The surface this nanobody covers is a largely hydrophobic stretch of beta strands, with an adjoining loop, on a Cupin 2 conserved barrel domain-containing protein from a Megaviridae environmental sample. Every structure and binding effect described here is computed, not measured.

Target sequence: MVGVALVKRGFIAQLHRHSEAENYYFIFGMGRMQVGDKVSVVTSPQKIKIAGNVPHAMTPLSSYVVLAYTFRKGPFSSIVYDYLDSKI

Starting nanobody: QVQLVESGGRLVQTGGSLRLSCAASGDTSGTIAVGWFRQAPGKEREFVAAIIWSGDITYYADSVAGRFTISRDNAKNTVALQMNSLKPEDTAIYYCAAVLGLEDDELRQYWGQGTQVTVSS

Backbone model:
């Protein structure tokens, strides 16, 4: 099961985690990606692996970031998202 | 194997309208998203619009929002870009791109060869 999202500059993919391992595919754009305690700049096209229960977030550095994301098991409806430190 | 072919690009006057089409052939059963992109001479390629297969959710670049409409016709396996209120700044080669999901969680990205749109003053 694959999802796709567009994140505009000024918005974020909020910090969260879930038990399922996930792959992020940067299709278009450039973003600052947090995976666990590590922060890096990611420029498309690039695959980012995210282990289960590892917190992750993305902030666009380009005007838009288009992401694809996949979970290794289960449908999207079975994913339980644990959002962290959301002030807004 | 998927092939994408854009069509409909031509010369139009400022304020005019134009409809681009992106036809897909081959096995498109795993399509996740289709997008339109453009590249003007001397500029970087930029995002224009995208449609997500699940739920037909659409996204637009700010520069075209309210003027362009992306849509799909599953019966004809095509995606269209309706462009209204065209400006000289919209002059570019327009490309469609598709992202398909494969059985082993691998993604494939396919690009067309582009169609030229020229908007005269």
């Amino acid at each position: 099961m694959v999802g796709v999202a567009l994140v505009k500059r000024g918005f974020i993919a909020q910090l969260h985690r879930h038990s399922e391992a996930e792959n992020y595919y940067f299709i278009f754009g450039m973003g600052r990606m947090q995976v666990g305690d590590k922060v890096s700049v990611v420029t498309s096209p690039q695959k980012i692996k995210i282990a289960g229960n590892v917190p992750h977030a993305m902030t666009p550095l380009s005007s838009y970031v288009v992401l694809a994301y996949t979970f290794r098991k289960g449908p999207f409806s079975s994913i339980v998202y644990d959002y962290l430190d959301s002030k807004i | 194997q998927v092939q994408l072919v854009e069509s409909g690009g031509r010369l139009v006057q400022t304020g005019g309208s134009l409809r681009l089409s992106c036809a897909a052939s081959g096995d498109t059963s795993g399509t996740i998203a289709v997008g339109w992109f453009r590249q003007a001479p001397g500029k970087e390629r930029e995002f224009v619009a995208a449609i997500i297969w699940s739920g037909d959710i659409t996204y637009y670049a700010d520069s075209v929002a309210g003027r362009f409409t992306i849509s799909r016709d599953n019966a004809k396996n095509t995606v269209a870009l309706q462009m209204n209120s065209l400006k000289p700044e919209d002059t570019a080669i327009y490309y469609c791109a598709a992202v398909l999901g494969l059985e082993d969680d691998e993604l494939r990205q396919y690009w067309g060869q582009g169609t030229q749109v020229t908007v005269s003053s």

Residues are numbered sequentially along each chain, without an antibody scheme. At the start, the binder's CDRs touch target V2, V4, Y25 and I27, while its framework meets L6, K8 and F28. Each step changes the parent, meaning the best design so far.

## Step 1: A33G

A33, in the binder's CDR1, has no lasting contact with the target. Trimming it to glycine is predicted to leave binding about the same. The binder shifts and G33 grazes target F28, but the methyl group seems dispensable. The parent stays.

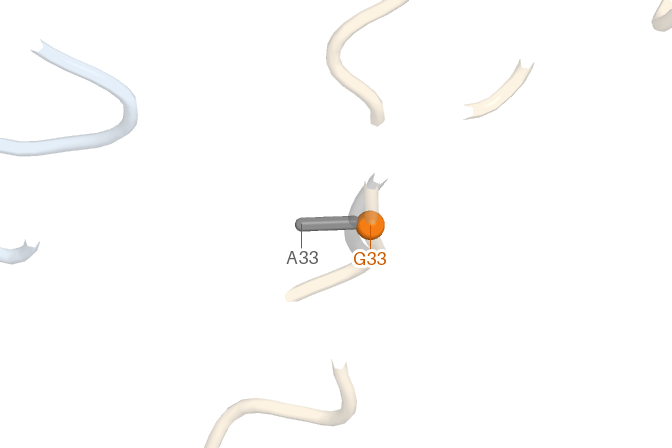
A33G, with the old binder overlaid on the new pose and the old side chain gray, the new orange and no target residue (blue in these close-ups) near enough to draw. Each close-up shows one of several predicted models, with close polar atoms joined by dashes; some don't hold up in repeat predictions, and the text doesn't count them.

## Step 2: Q109R

Q109, in CDR3, only brushes target I27. Arginine here is predicted to strengthen binding. R109 hydrogen-bonds to target S44, including its backbone, and lies against P45, probably because its long, donor-rich side chain can reach this loop. The binder also resettles, bringing its I57 against target V4, Y59 to the A5 backbone and V99 against F28. Q109R is carried forward.

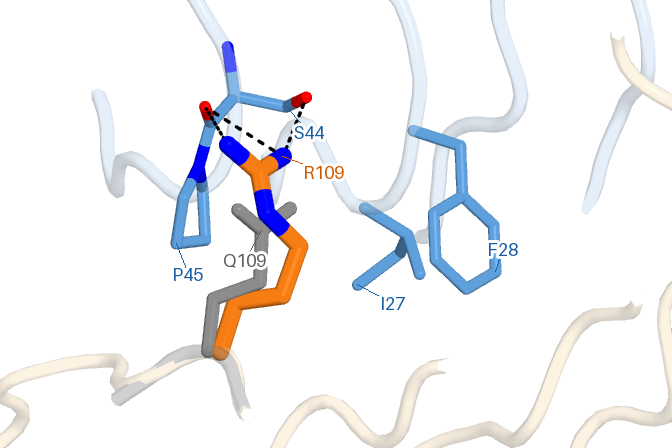
Q109R beside target I27, F28, S44 and P45, with the old binder overlaid on the new pose.

## Step 3: V99N

V99, in CDR3, rests against target I27 and F28. Swapping it for asparagine is predicted to weaken binding. N99 keeps I27 but loses F28, and although the binder gains contacts with V2 and Y25, its I57 and Y59 lose their links to V4 and the A5 backbone. A polar amide likely suits this greasy spot poorly, and valine stays.

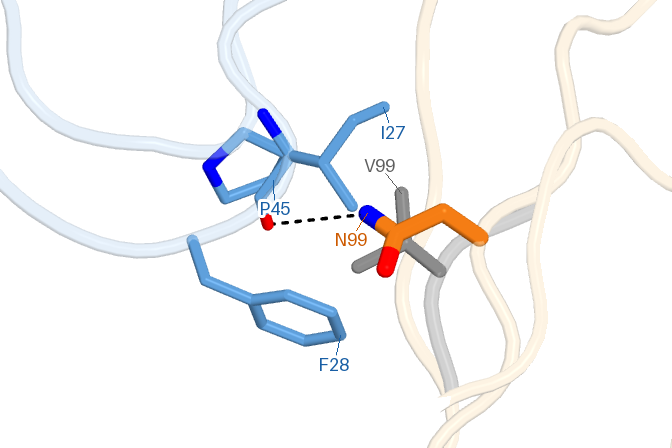
V99N near target I27, F28 and P45.

## Step 4: I57M

CDR2's I57 leans on target V4. The change to methionine is predicted to weaken binding. M57 hardly reaches V4, and nearby binder Y59 comes away from target A5. A branched side chain may brace this edge better than a flexible one, so isoleucine is kept.

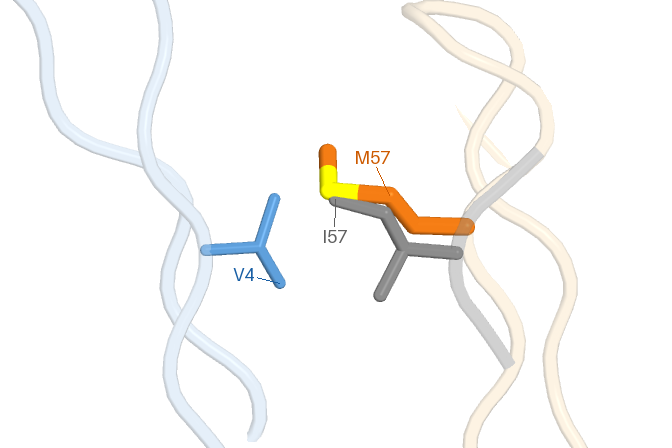
I57M next to target V4.

## Step 5: R109Y

Binder R109 holds the target loop at S44 and P45. Tyrosine in its place is predicted to weaken binding sharply. The variant cannot be placed reliably on the target, so its contacts are unknown. A rigid ring presumably cannot reproduce arginine's hydrogen bonds, and the parent stands.

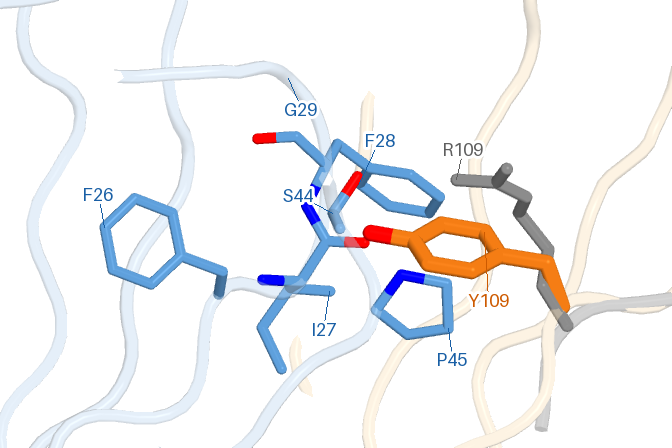
R109Y overlaid on the parent's pose, near target F26, I27, F28, S44 and P45.

## Step 6: R109I

The same arginine, bonded to target S44, now becomes isoleucine. This is predicted to weaken binding greatly, again leaving no trustworthy arrangement of the complex. Isoleucine is shorter and its side chain cannot hydrogen-bond, which may explain the loss. R109 remains.

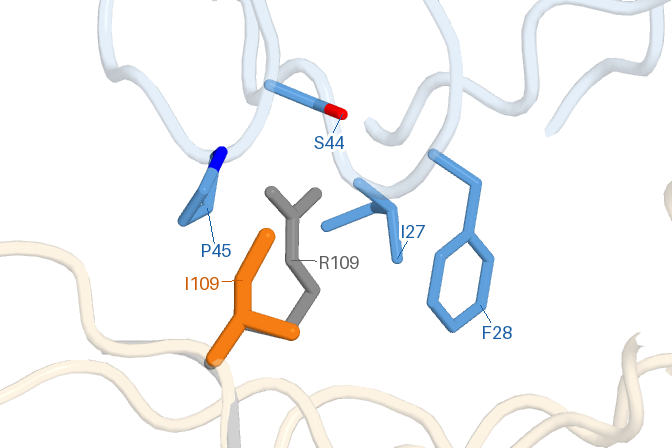
R109I overlaid on the parent's pose, near target I27, F28, S44 and P45.

## Step 7: S54I

S54, in CDR2, makes only glancing contact with target V2. Isoleucine is predicted to strengthen binding. I54 settles against V2, plausibly burying nonpolar surface that the small, polar serine leaves exposed. S54I joins Q109R in the parent.

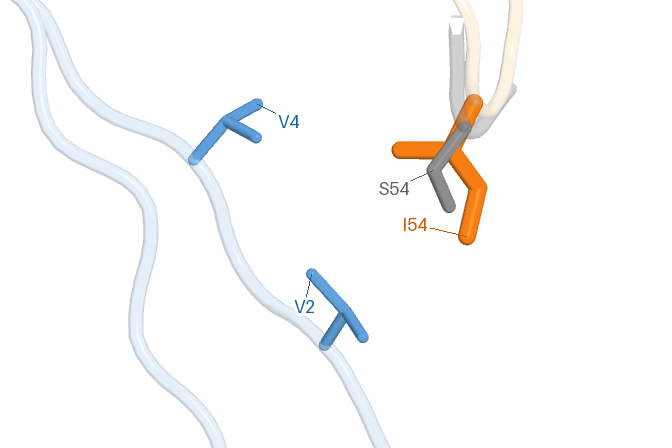
S54I beside target V2 and V4.

## Step 8: G35R

Binder G35, in CDR1, just skims target F28. Introducing arginine is predicted to weaken binding severely, and no dependable binding geometry emerges. There is probably too little room for a long, charged side chain beside this aromatic ring. Glycine stays.

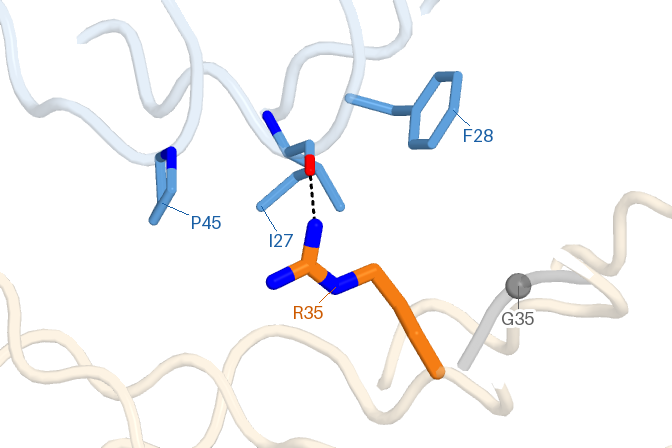
G35R near target I27, F28 and P45.

## Step 9: L107F+R109Q

In CDR3, L107 nestles against target Y25, P45 and Q46, while R109 engages S44 and P45. Together, phenylalanine and glutamine are predicted to weaken binding greatly. F107 loses Q46, Q109 loses the hydrogen bonds to S44, and contacts with target V2, F28 and V66 lapse elsewhere. Either change could be responsible, and neither is kept.

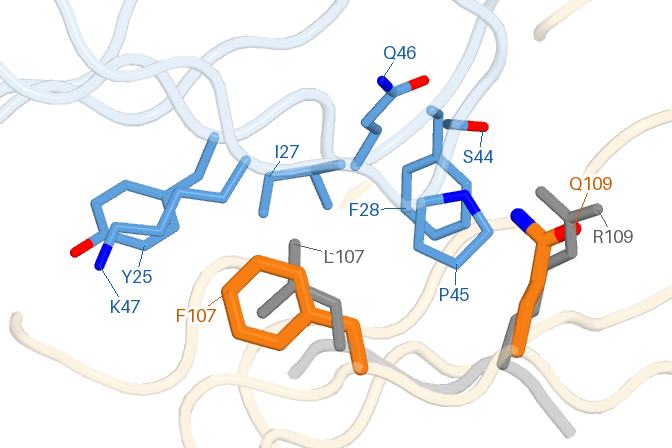
L107F+R109Q among target Y25, I27, F28, S44, P45, Q46 and K47.

## Step 10: L107Y

Here binder L107 alone changes, from its seat against target Y25, P45 and Q46. Tyrosine is predicted to weaken binding by a wide margin. Y107 adds hydrogen bonds to the backbone of target F26 and Q46, yet binder I32, A50 and I57 lose their contacts with I27, F28 and V4. Accommodating the ring seems to cost more across the interface than it earns locally. Leucine is retained.

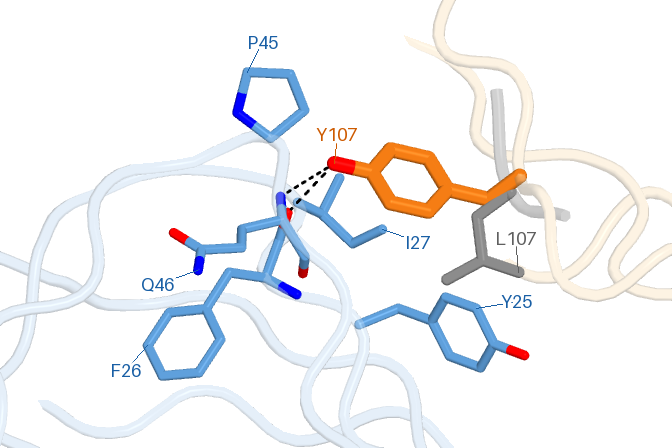
L107Y beside target Y25, F26, I27, P45 and Q46, with the old binder overlaid on the new pose.

## Step 11: L107G

Glycine removes the binder side chain that meets target Y25, P45 and Q46. The change is predicted to weaken binding sharply. G107 merely grazes P45, and although binder L102 finds Y25, distant contacts with A5, Y64 and V66 disappear. With both larger and smaller residues faring badly, leucine appears to be the fitting size, and it stays.

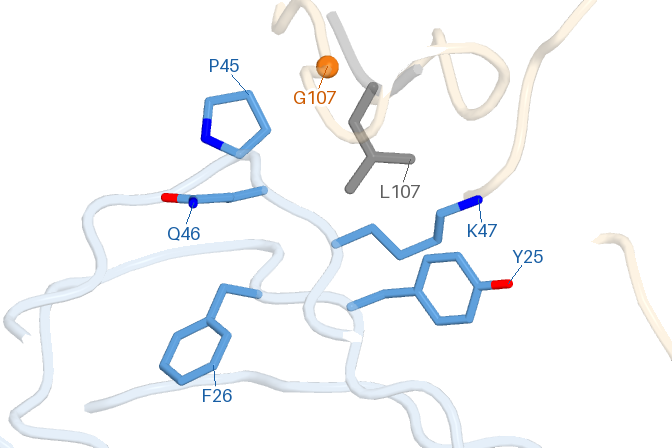
L107G near target Y25, F26, P45, Q46 and K47.

## Step 12: R108L

CDR3's R108 lightly touches target P45. Leucine is predicted to make little difference to binding. L108 is just as peripheral, suggesting that the charge here contributes little. The parent is unchanged.

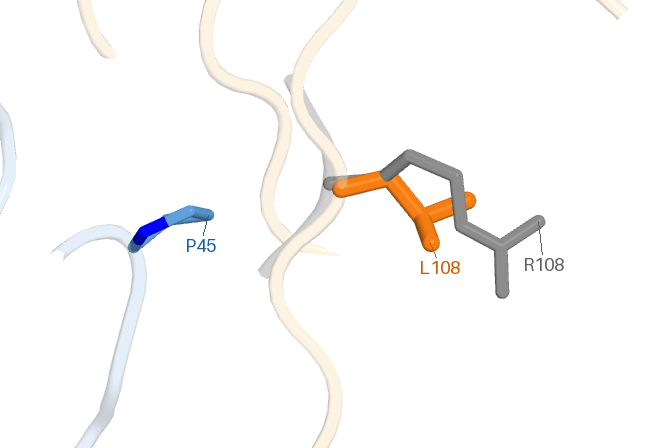
R108L next to target P45.

## Step 13: V99I

Binder V99, against target I27 and F28, grows by one carbon to isoleucine. This is predicted to weaken binding greatly. I99 keeps both neighbors, so its own contacts do not explain the result. Elsewhere, binder I32 leaves I27 and Y59 loses V66 and its bond to A5, hinting that extra bulk disturbs the overall seating. Valine is kept.

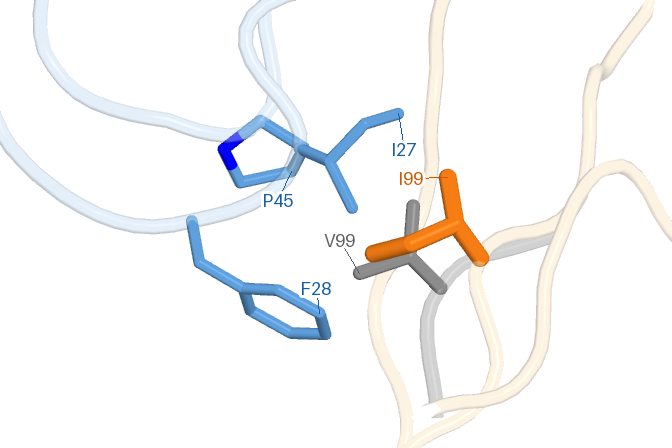
V99I beside target I27, F28 and P45.

## Step 14: I54V+D105G

Binder I54 covers target V2, and D105, in CDR3, forms a salt bridge with target K47. The pair of changes is predicted to leave binding roughly unaltered. V54 still covers V2, while G105 only skims Y25 and K47. The salt bridge may be worth little, as exposed ones often are, though the two effects could offset each other. The parent stays.

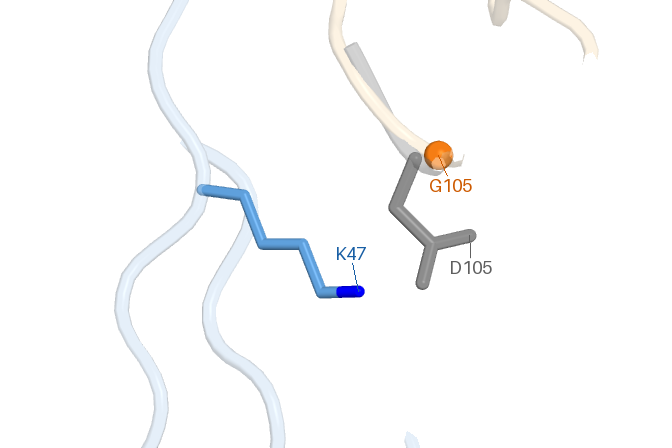
D105G near target K47.

## Step 15: Y59F+G101M

CDR2's Y59 lies across target V4, A5, L6 and V66 and hydrogen-bonds to the V4 and A5 backbone, whereas CDR3's G101 makes no persistent contact. The combination is predicted to strengthen binding. F59 gives up the hydrogen bonds but keeps the ring's contacts, and M101 reaches target Y25. Added hydrophobic burial is a plausible reason, though neither change is tested alone. Both enter the parent.

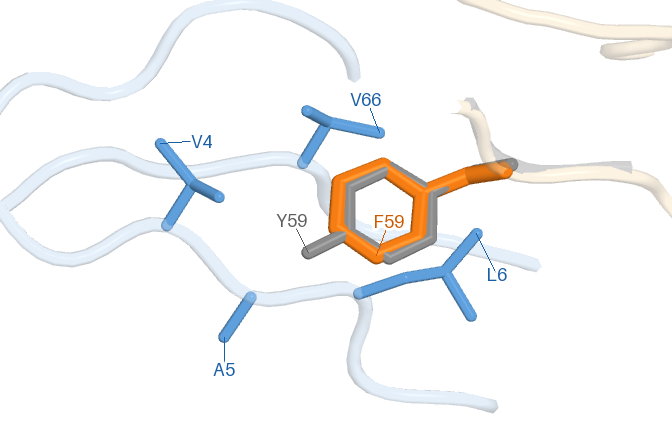
Y59F against target V4, A5, L6 and V66.

## Step 16: A97V+R109F

In CDR3, A97 brushes target F28 and R109 grips the S44 and P45 loop. These changes are predicted to weaken binding severely. The binder moves, V97 has no stable contact, and F109 meets I27 and P45 without bonding to S44. Framework F47 also trades target L6 and V66 for F28. The result echoes earlier losses of R109, but A97V may contribute. Both are dropped.

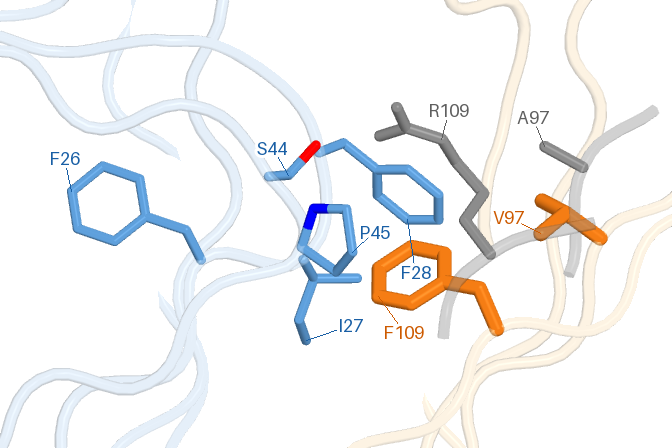
A97V+R109F near target F26, I27, F28, S44 and P45.

## Step 17: I52L

I52, in CDR2, sits against target V4. Its isomer leucine is predicted to leave binding essentially as it is. L52 touches I27 and V66 as well as V4, a reminder that extra contacts need not bring a predicted gain. The parent keeps isoleucine.

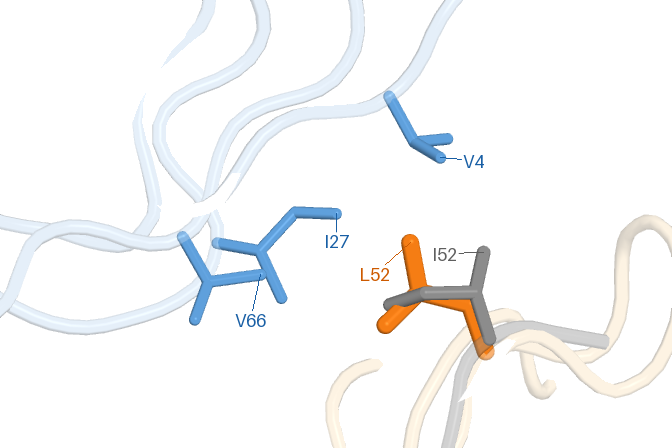
I52L among target V4, I27 and V66.

## Step 18: V99P+D105F

Binder V99 contacts target I27 and F28, while D105 hydrogen-bonds to Y25 and pairs with K47. Proline and phenylalanine together are predicted to weaken binding greatly, and no credible complex results. Proline may distort CDR3, or the ring may crowd K47, but the effects cannot be separated. Neither change is kept.

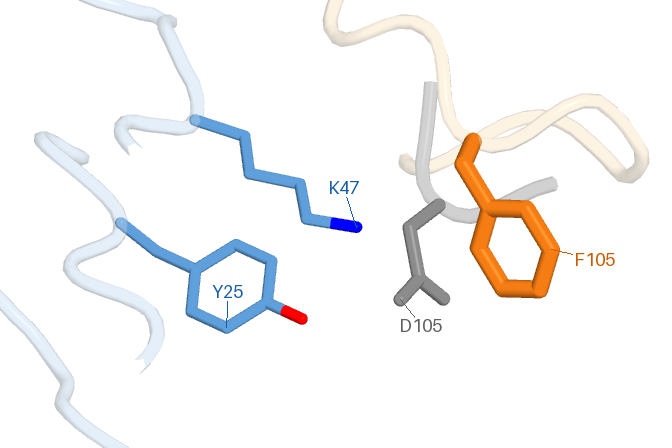
D105F overlaid on the parent's pose, near target Y25 and K47.

## What this target wants

The best design carries S54I+Y59F+G101M+Q109R. It is predicted to bind far more strongly than the start, with a confidently modelled interface.

Final nanobody: QVQLVESGGRLVQTGGSLRLSCAASGDTSGTIAVGWFRQAPGKEREFVAAIIWIGDITFYADSVAGRFTISRDNAKNTVALQMNSLKPEDTAIYYCAAVLMLEDDELRRYWGQGTQVTVSS

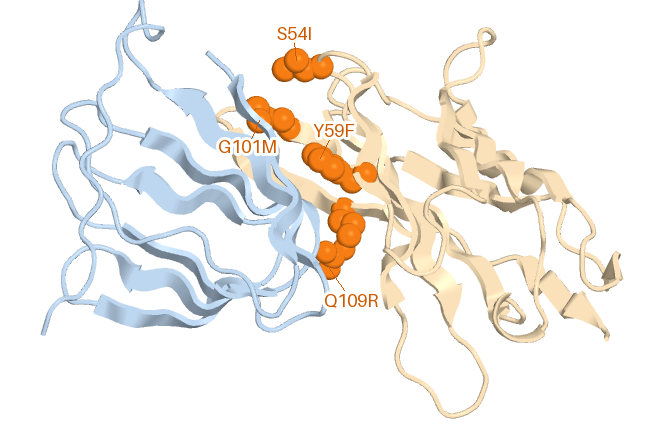
The final complex, with the target pale blue, the binder pale orange and side chains that differ from the start as orange spheres.

The predictions favor close hydrophobic coverage of the target's strands. Branched aliphatic side chains at binder positions 52, 54 and 57 suit target V2 and V4, and an aromatic ring at 59 spans V4, A5, L6 and V66. Framework F37 and F47 cover F28, L6, Y64 and V66, with D62 pairing with K8, though these positions are untested.

In CDR3, the predictions favor valine at 99 against target I27 and F28, leucine at 107 against Y25, P45 and Q46, and arginine at 109 to hydrogen-bond with S44. Methionine at 101, beside Y25, is favored together with F59. Positions 33 and 108, and perhaps 105, look more forgiving.

The changes to avoid, according to the predictions, are replacing R109, resizing L107, making position 99 polar or larger, putting methionine at 57, and introducing a bulky charge at 35 near target F28.